A tryptophan on one strand of the target, a 2'-5' RNA ligase from Nocardioides, marks a site that also offers accessible backbone groups and a loop bearing a tyrosine and several arginines. A 66-residue minibinder meets this surface with two helices and the loop between them.

Target sequence: MMVSTALLPPEAVLEQLRVLAARLSAIGIAPVAPEEMYVLLARFGNLTPDQVPGLAGALATGLAGTPVATLGFEPPRLLDGGDVAVPLNGDVDQVRALARAVPKIAERERLYVDRRVFRPEIVIARVDPSAGRPLLAERVTLAGTRWASDLWLAEGVSLVRTRWVRGADVSEEARYIPIEPDPAGHEART

Starting binder: MDKFEKIRAYIIEQLKDFEEFYQWLLSKQERGDYDNDDYLEFFFKQFIQLLERIFRYIIKVFFERR

In silico complex, binder last:
């Protein structure tokens, strides 16, 4: 099964992204499915079910004491490749630190990890690269006029399982891993 | 015989999972998520991990106790 680590926005923020996606749909830009609207931190590729609990435990241990990030989203923009993305706002440097830490933890578990996937953004729609790009970029910007998300807390990371079904991603959260507070004063006896 | 059937079933399942991964990876390359060098690196690292999983499973089955 294909597994990734991601930050999943809370439902209230997902509803705000869906409002934006509806505005984009109204101008002919196809939104991505809501289950694809997350901040991708790292891709592990194909893992067995036996590998997931060990990875989740390693992430829980390795990310403990990481500061909670307060995040939001900026208005959408059309990227060169045809993706319509909403950039992250707020404690973005803390998210970058997570995107660096997750691969290191996974490599200690002897897992391959594709760390090149992280961008501080969510893709919410895609445009055919052959579409009329200059006017479309302006329309994407206008669709985001005075749009903003609520602030939200990144209190954990998720393991996302992706299936490839008839040419489409079908993704689901397989595990939520809360980031526990400071472990420095806490030692579990064995 | 049971050991060989376990190994055969495992290999078939791992190859099916890898084929799904390969089709997924092709779709991401066609979308421009990976350049050719990144695509080849990801493919071969996943292929090596597939071979390692199969080999480790074969060893596990031959040394398994009830």
């Amino acid at each position: 099964m294909m597994v990734s680590t991601a930050l999943l926005p809370p439902e209230a923020v997902l509803e705000q992204l869906r409002v934006l996606a509806a505005r984009l749909s109204a101008i002919g830009i196809a939104p991505v499915a809501p289950e694809e609207m997350y901040v991708l931190l790292a891709r592990f590729g194909n893992l067995t079910p036996d590998q997931v609990p060990g990875l989740a435990g390693a992430l829980a241990t390795g990310l403990a004491g990481t500061p909670v990030a307060t995040l939001g989203f900026e208005p959408p923009r059309l990227l060169d490749g045809g993706d319509v993305a909403v950039p992250l706002n707020g404690d973005v440097d803390q998210v970058r630190a997570l995107a660096r830490a997750v691969p290191k933890i996974a490599e200690r578990e002897r897992l391959y990890v594709d760390r090149r996937v992280f961008r501080p953004e969510i893709v919410i729609a895609r445009v055919d690269p052959s579409a009329g790009r200059p006017l479309l970029a302006e329309r994407v910007t206008l669709a985001g006029t005075r749009w903003a998300s609520d602030l939200w807390l990144a209190e954990g990371v998720s393991l996302v399982r992706t299936r490839w079904v008839r040419g489409a991603d079908v993704s689901e959260e397989a595990r939520y891993i809360p980031i526990e507070p400071d472990p420095a004063g806490h030692e579990a006896r064995t | 015989m049971d050991k060989f059937e376990k190994i055969r079933a495992y290999i078939i399942e791992q190859l099916k999972d890898f084929e799904e991964f390969y089709q997924w990876l092709l779709s991401k390359q066609e979308r421009g998520d990976y350049d050719n060098d990144d695509y080849l690196e990801f493919f071969f690292k996943q292929f090596i991990q597939l071979l390692e999983r199969i080999f480790r499973y074969i060893i596990k089955v031959f040394f398994e106790r009830r």

All structures and shifts in binding described here are computed, and none has been checked by experiment. Each design modifies the best one so far, called the working design, and is compared with it. Residues belong to the binder unless marked as the target's.

## Design 1: Arg53Asn

Problem: Arg53, on helix 2, rests against target Thr48. Is Arg53Asn predicted to impair binding?

Solution: No, predicted binding improves greatly, and the change is kept. Asn53 still meets Thr48, while Gln49 and the backbone of Asp17 gain hydrogen bonds to target Asn46. The smaller, neutral side chain may let the helices settle more favourably.

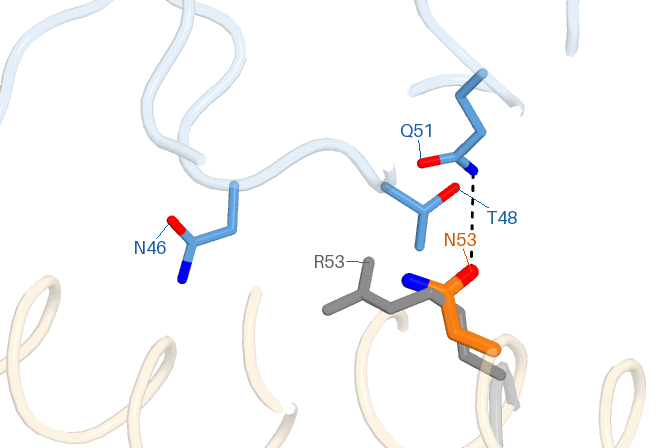
Arg53Asn is shown near target Asn46, Thr48 and Gln51, with the old side chain gray, the new one orange and target residues blue. Here and below, any dashes link polar atoms that lie close in one sampled model; some don't hold up in repeat predictions, and the text doesn't count them.

## Design 2: Gln46Asn

Problem: Gln46, on helix 2, lies against target Gly45 and hydrogen-bonds to the backbone of target Phe44 and Asn46. How would the binder fare with Gln46Asn?

Solution: Likely worse than the working design. Of those contacts, only the bond to target Asn46 survives. One methylene shorter, the amide probably cannot span both backbone sites.

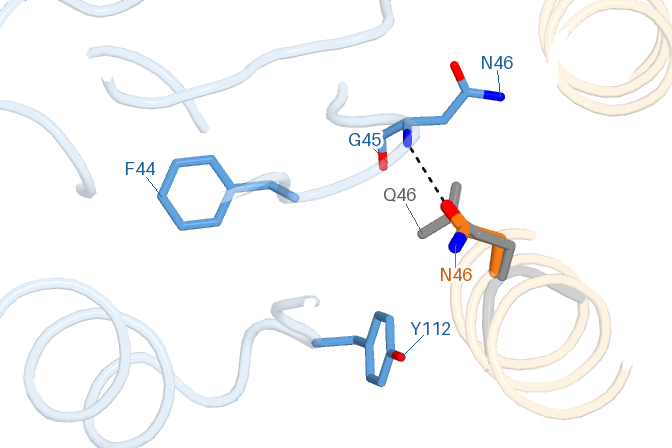
Gln46Asn is shown with target Phe44, Gly45, Asn46 and Tyr112.

## Design 3: Tyr10Phe+Phe18Tyr+Phe21Ala

Problem: On helix 1, Tyr10 grazes target Thr48, Phe18 grazes target Asn46, and Phe21 sits against target Met2 and Gly45. Predict the effect of Tyr10Phe+Phe18Tyr+Phe21Ala on complex formation.

Solution: It is predicted to be strongly disfavoured, and no reliable arrangement of the complex emerges. Removing the Phe21 ring could leave a cavity, but the three effects cannot be separated.

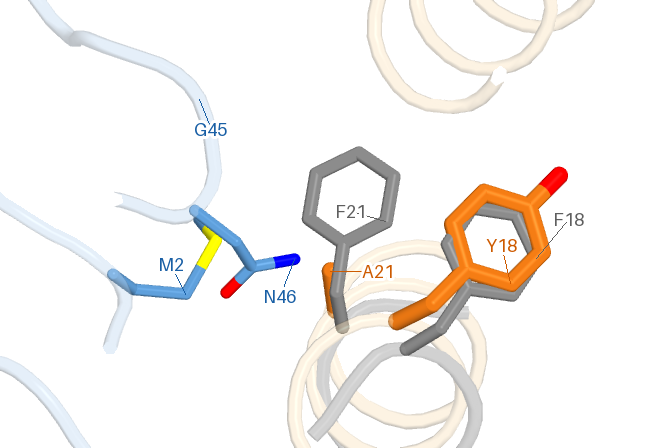
Phe21Ala and Phe18Tyr appear beside target Met2, Gly45 and Asn46.

## Design 4: Tyr34Phe

Problem: Tyr34, in the binder's loop, hydrogen-bonds to target Asp114. Is Tyr34Phe expected to impair binding?

Solution: Yes, predicted binding suffers severely. Phe34 only brushes target Arg43 and Asp114, and Gln49 loses its bond to the target backbone. The hydroxyl apparently anchors the loop in a way the bare ring cannot.

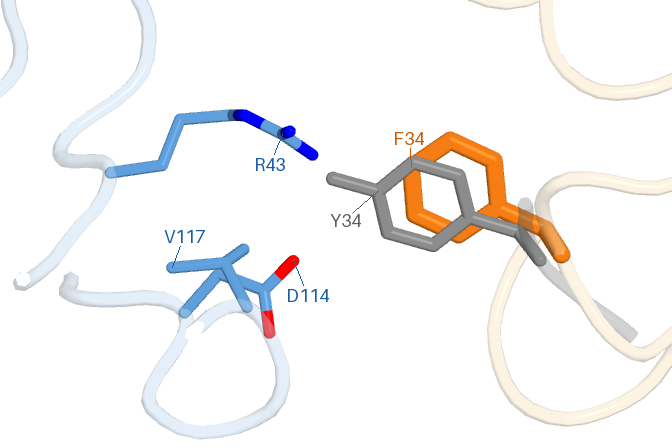
Tyr34Phe is shown with target Arg43, Asp114 and Val117.

## Design 5: Gln49Lys

Problem: Gln49, on helix 2, hydrogen-bonds to the backbone of target Asn46. Were the binder to carry Gln49Lys, how would it fare?

Solution: Likely far worse. Lys49 loses that bond and makes only glancing contact with target Gln51. An amide can both donate and accept hydrogen bonds, which may suit this spot better than a longer, charged donor.

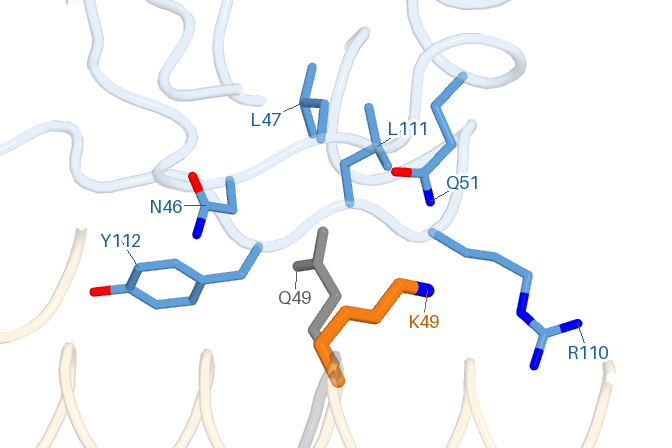
Gln49Lys appears among target Asn46, Gln51, Arg110 and Tyr112.

## Design 6: Trp24Arg

Problem: Trp24, on helix 1, nestles against target Met2, Arg43 and Trp164 and hydrogen-bonds to target Asp169. Predict how Trp24Arg affects complex formation.

Solution: The complex is predicted to be much less favoured. Arg24 still touches Met2 and Trp164 and forms a salt bridge with Asp169, but brings positive charge close to target Arg43. The new bridge probably cannot repay that repulsion and the loss of the broad indole surface.

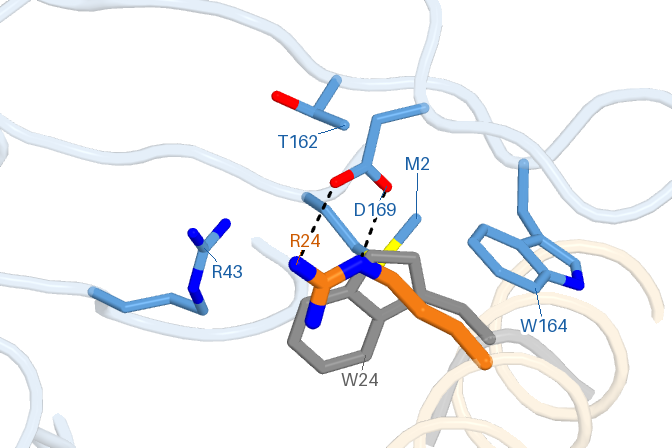
Trp24Arg is shown with target Met2, Arg43, Trp164 and Asp169.

## Design 7: Phe18Leu

Problem: Phe18, on helix 1, only skims target Asn46. Does Phe18Leu impair modelled binding?

Solution: Yes, modelled binding is badly impaired, and the binder cannot be placed with confidence. So faint a contact does not explain this, though the ring might help shape the binder itself.

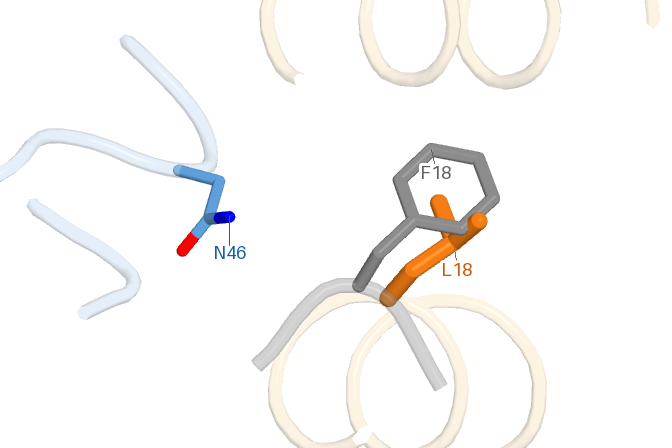
Phe18Leu appears beside target Asn46.

## Design 8: Phe18Asn+Gln23Glu+Lys45Arg

Problem: On helix 1, Phe18 and Gln23 lightly touch target Asn46 and Trp164, respectively. On helix 2, Lys45 lies against target Tyr112. How would Phe18Asn+Gln23Glu+Lys45Arg fare?

Solution: Likely worse than the working design. All three positions keep their contacts, leaving the cause unclear. The setback is milder than with Phe18Leu, so hydrophobicity alone seems not to explain position 18.

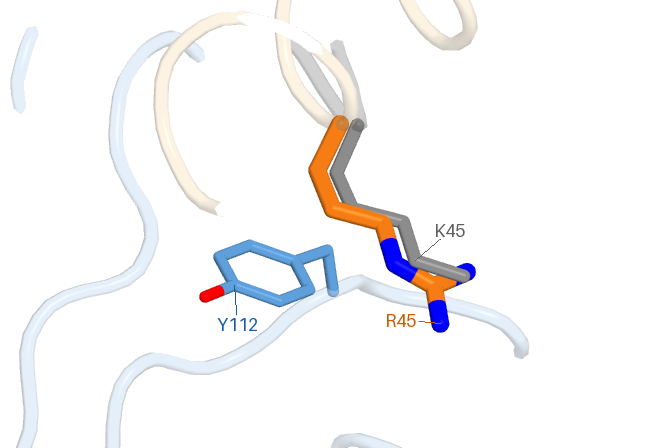
Lys45Arg is shown with target Tyr112.

## Design 9: Glu41Asp

Problem: Glu41, on helix 2, forms a salt bridge with target Arg116. Predict the effect of Glu41Asp on complex formation.

Solution: Complex formation is predicted to be favoured, and Glu41Asp joins Arg53Asn in the working design. Asp41 and Asp38 now pair with target Arg115 instead of Arg116, and the Asp37 backbone hydrogen-bonds to it too. The shorter acid seems to gather these groups around one arginine.

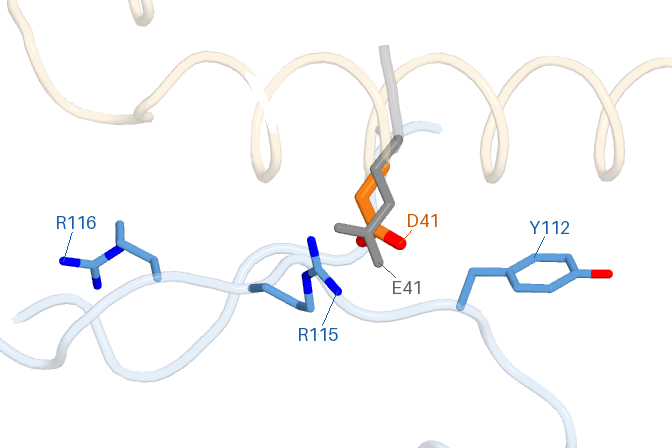
Glu41Asp appears with target Tyr112, Arg115 and Arg116.

## Design 10: Phe42Met

Problem: Phe42, on helix 2, presses against target Arg43, Phe44, Gly45 and Asp114. Is Phe42Met predicted to impair binding?

Solution: Yes, predicted binding drops sharply, with no dependable placement on the target. Methionine is also hydrophobic, but its flexible chain probably cannot replace a flat ring against this strand.

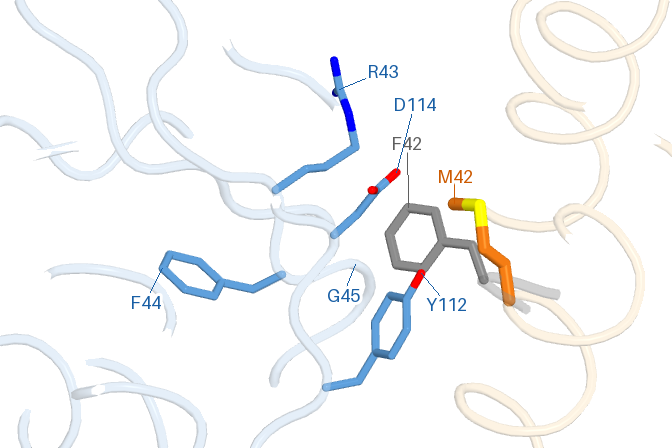
Phe42Met is shown with target Arg43, Phe44, Gly45 and Asp114.

## Design 11: Arg56Glu

Problem: Arg56, on helix 2, has no lasting contact with the target. Were the binder to carry Arg56Glu, how would it fare?

Solution: Likely worse. Glu56 has no lasting contact either, yet Asp37, Asp38 and Asp41 each lose an interaction with target Arg115. The charge reversal may act indirectly, since local contacts offer no explanation.

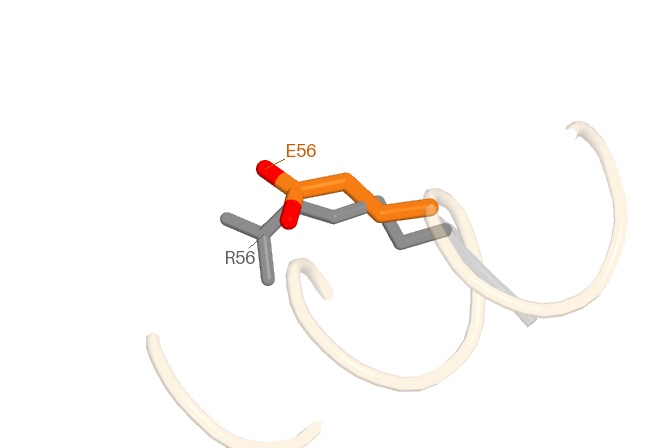
Arg56Glu is shown with no target residue near enough to draw.

## Design 12: Arg31Gln+Asp38Leu+Glu52Arg

Problem: Arg31, on helix 1, touches the like-charged target Arg126. On helix 2, Asp38 pairs with target Arg115, and Glu52 rests on and hydrogen-bonds to target Tyr112. Predict the outcome of Arg31Gln+Asp38Leu+Glu52Arg.

Solution: Complex formation is predicted to be about unchanged, so the working design stays. Gln31 avoids the repulsion from Arg126, but Leu38 touches Arg115 without a salt bridge, and Arg52 approaches the positive target Arg110. Gains and losses may cancel.

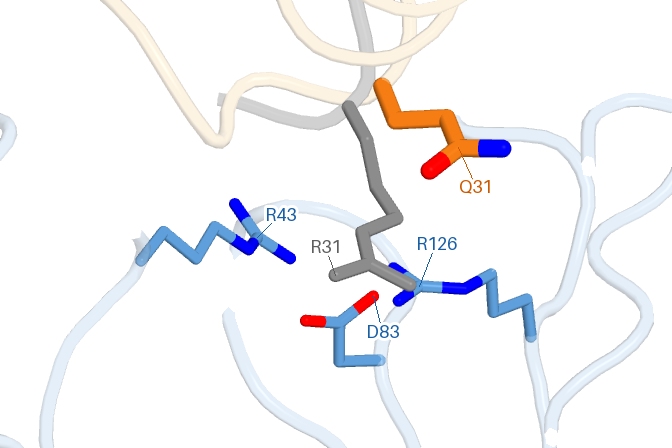
Arg31Gln appears with target Arg43, Asp83 and Arg126.

## Design 13: Tyr10Phe+Gln23Glu+Glu52Arg

Problem: Tyr10 and Gln23, on helix 1, graze target Thr48 and Trp164, respectively, while Glu52, on helix 2, hydrogen-bonds to target Tyr112. Is Tyr10Phe+Gln23Glu+Glu52Arg expected to impair binding?

Solution: No, predicted binding improves, and all three changes are kept. Phe10 settles against Thr48, while Glu23 remains peripheral. Arg52 preserves the Tyr112 contacts and adds a hydrogen bond to the backbone of target Arg110. Closer packing and longer reach may both help, but neither is tested alone.

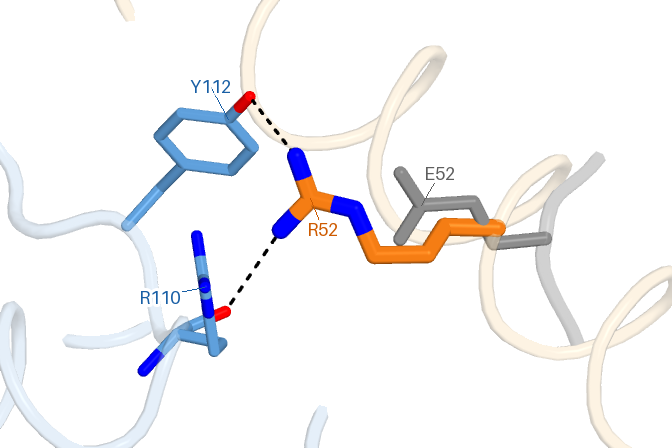
Glu52Arg is shown with target Arg110 and Tyr112.

## Design 14: Glu20Arg+Gln49Leu+Asn53Leu

Problem: Glu20, on helix 1, lies against target Met2 and Trp164, hydrogen-bonding to the latter's backbone. On helix 2, Gln49 now rests on target Tyr112, while Asn53 touches target Thr48 and hydrogen-bonds to target Gln51. How would Glu20Arg+Gln49Leu+Asn53Leu fare?

Solution: Likely far worse, and the modelled complex is too uncertain to read. Reversing a charge and removing two amides plausibly disrupts polar contacts, though no single change can be blamed.

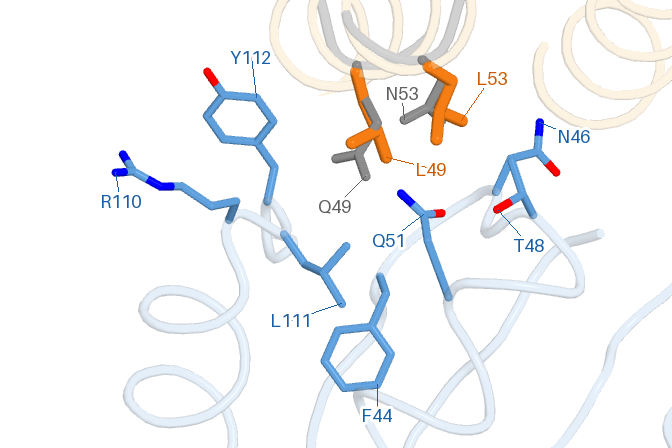
Gln49Leu and Asn53Leu are overlaid on the earlier design's pose, near target Asn46, Thr48, Gln51 and Tyr112.

## Design 15: Arg31Ala

Problem: Arg31, on helix 1, now forms a salt bridge with target Asp83 while touching target Arg126. Predict the effect of Arg31Ala on complex formation.

Solution: It is predicted to be essentially unaffected, and the change is not kept. Ala31 makes no persistent target contact. Losing an attraction and a repulsion together may leave the balance intact.

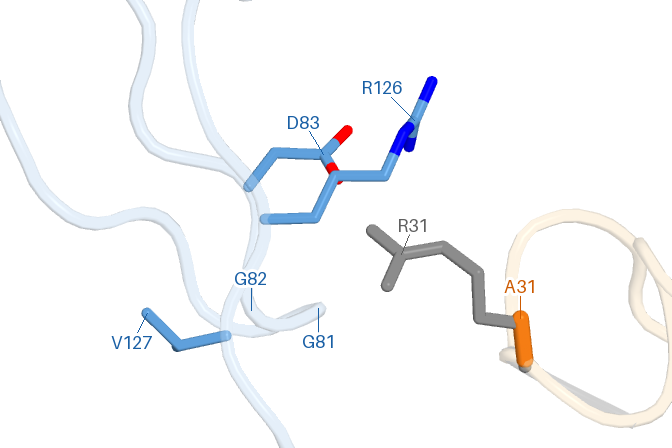
Arg31Ala appears with target Gly81, Asp83 and Arg126.

## What the predictions favour

The best design overall is Design 13, which carries Tyr10Phe+Gln23Glu+Glu41Asp+Glu52Arg+Arg53Asn. It is predicted to bind far better than the starting binder, with a confidently modelled interface.

Final binder: MDKFEKIRAFIIEQLKDFEEFYEWLLSKQERGDYDNDDYLDFFFKQFIQLLRNIFRYIIKVFFERR

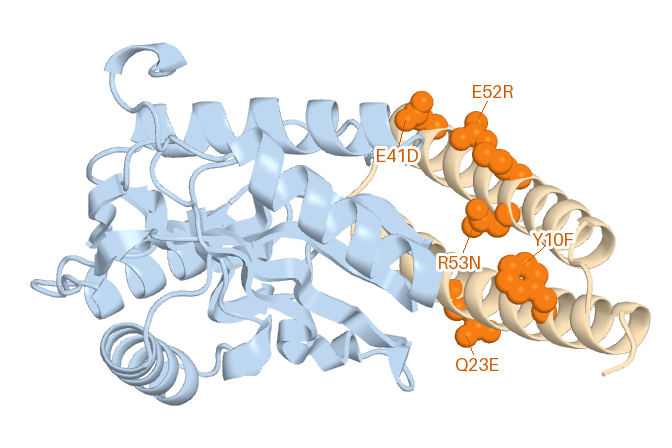
The final complex shows the target in pale blue and the binder in pale orange, with side chains that differ from the start as orange spheres.

The predictions favour aromatic anchors: Trp24 against target Met2, Arg43 and Trp164, Phe42 along target Arg43 to Gly45, and Tyr34 with its hydroxyl on target Asp114. Phe18 is worth keeping despite its faint contact, as is Phe21, on less direct evidence.

They also favour polar side chains of suitable length: glutamine at 46 to reach the target backbone, glutamine at 49, asparagine at 53 beside target Thr48 and Gln51, and aspartate at 41 facing target Arg115. Phe10, Glu23 and Arg52 are supported only as a group, while position 31 appears tolerant.

The predictions argue against replacing the aromatic anchors, shortening Gln46, placing positive charge at 24 or 49, and reversing the charge of Arg56, even though it lies outside the contact surface.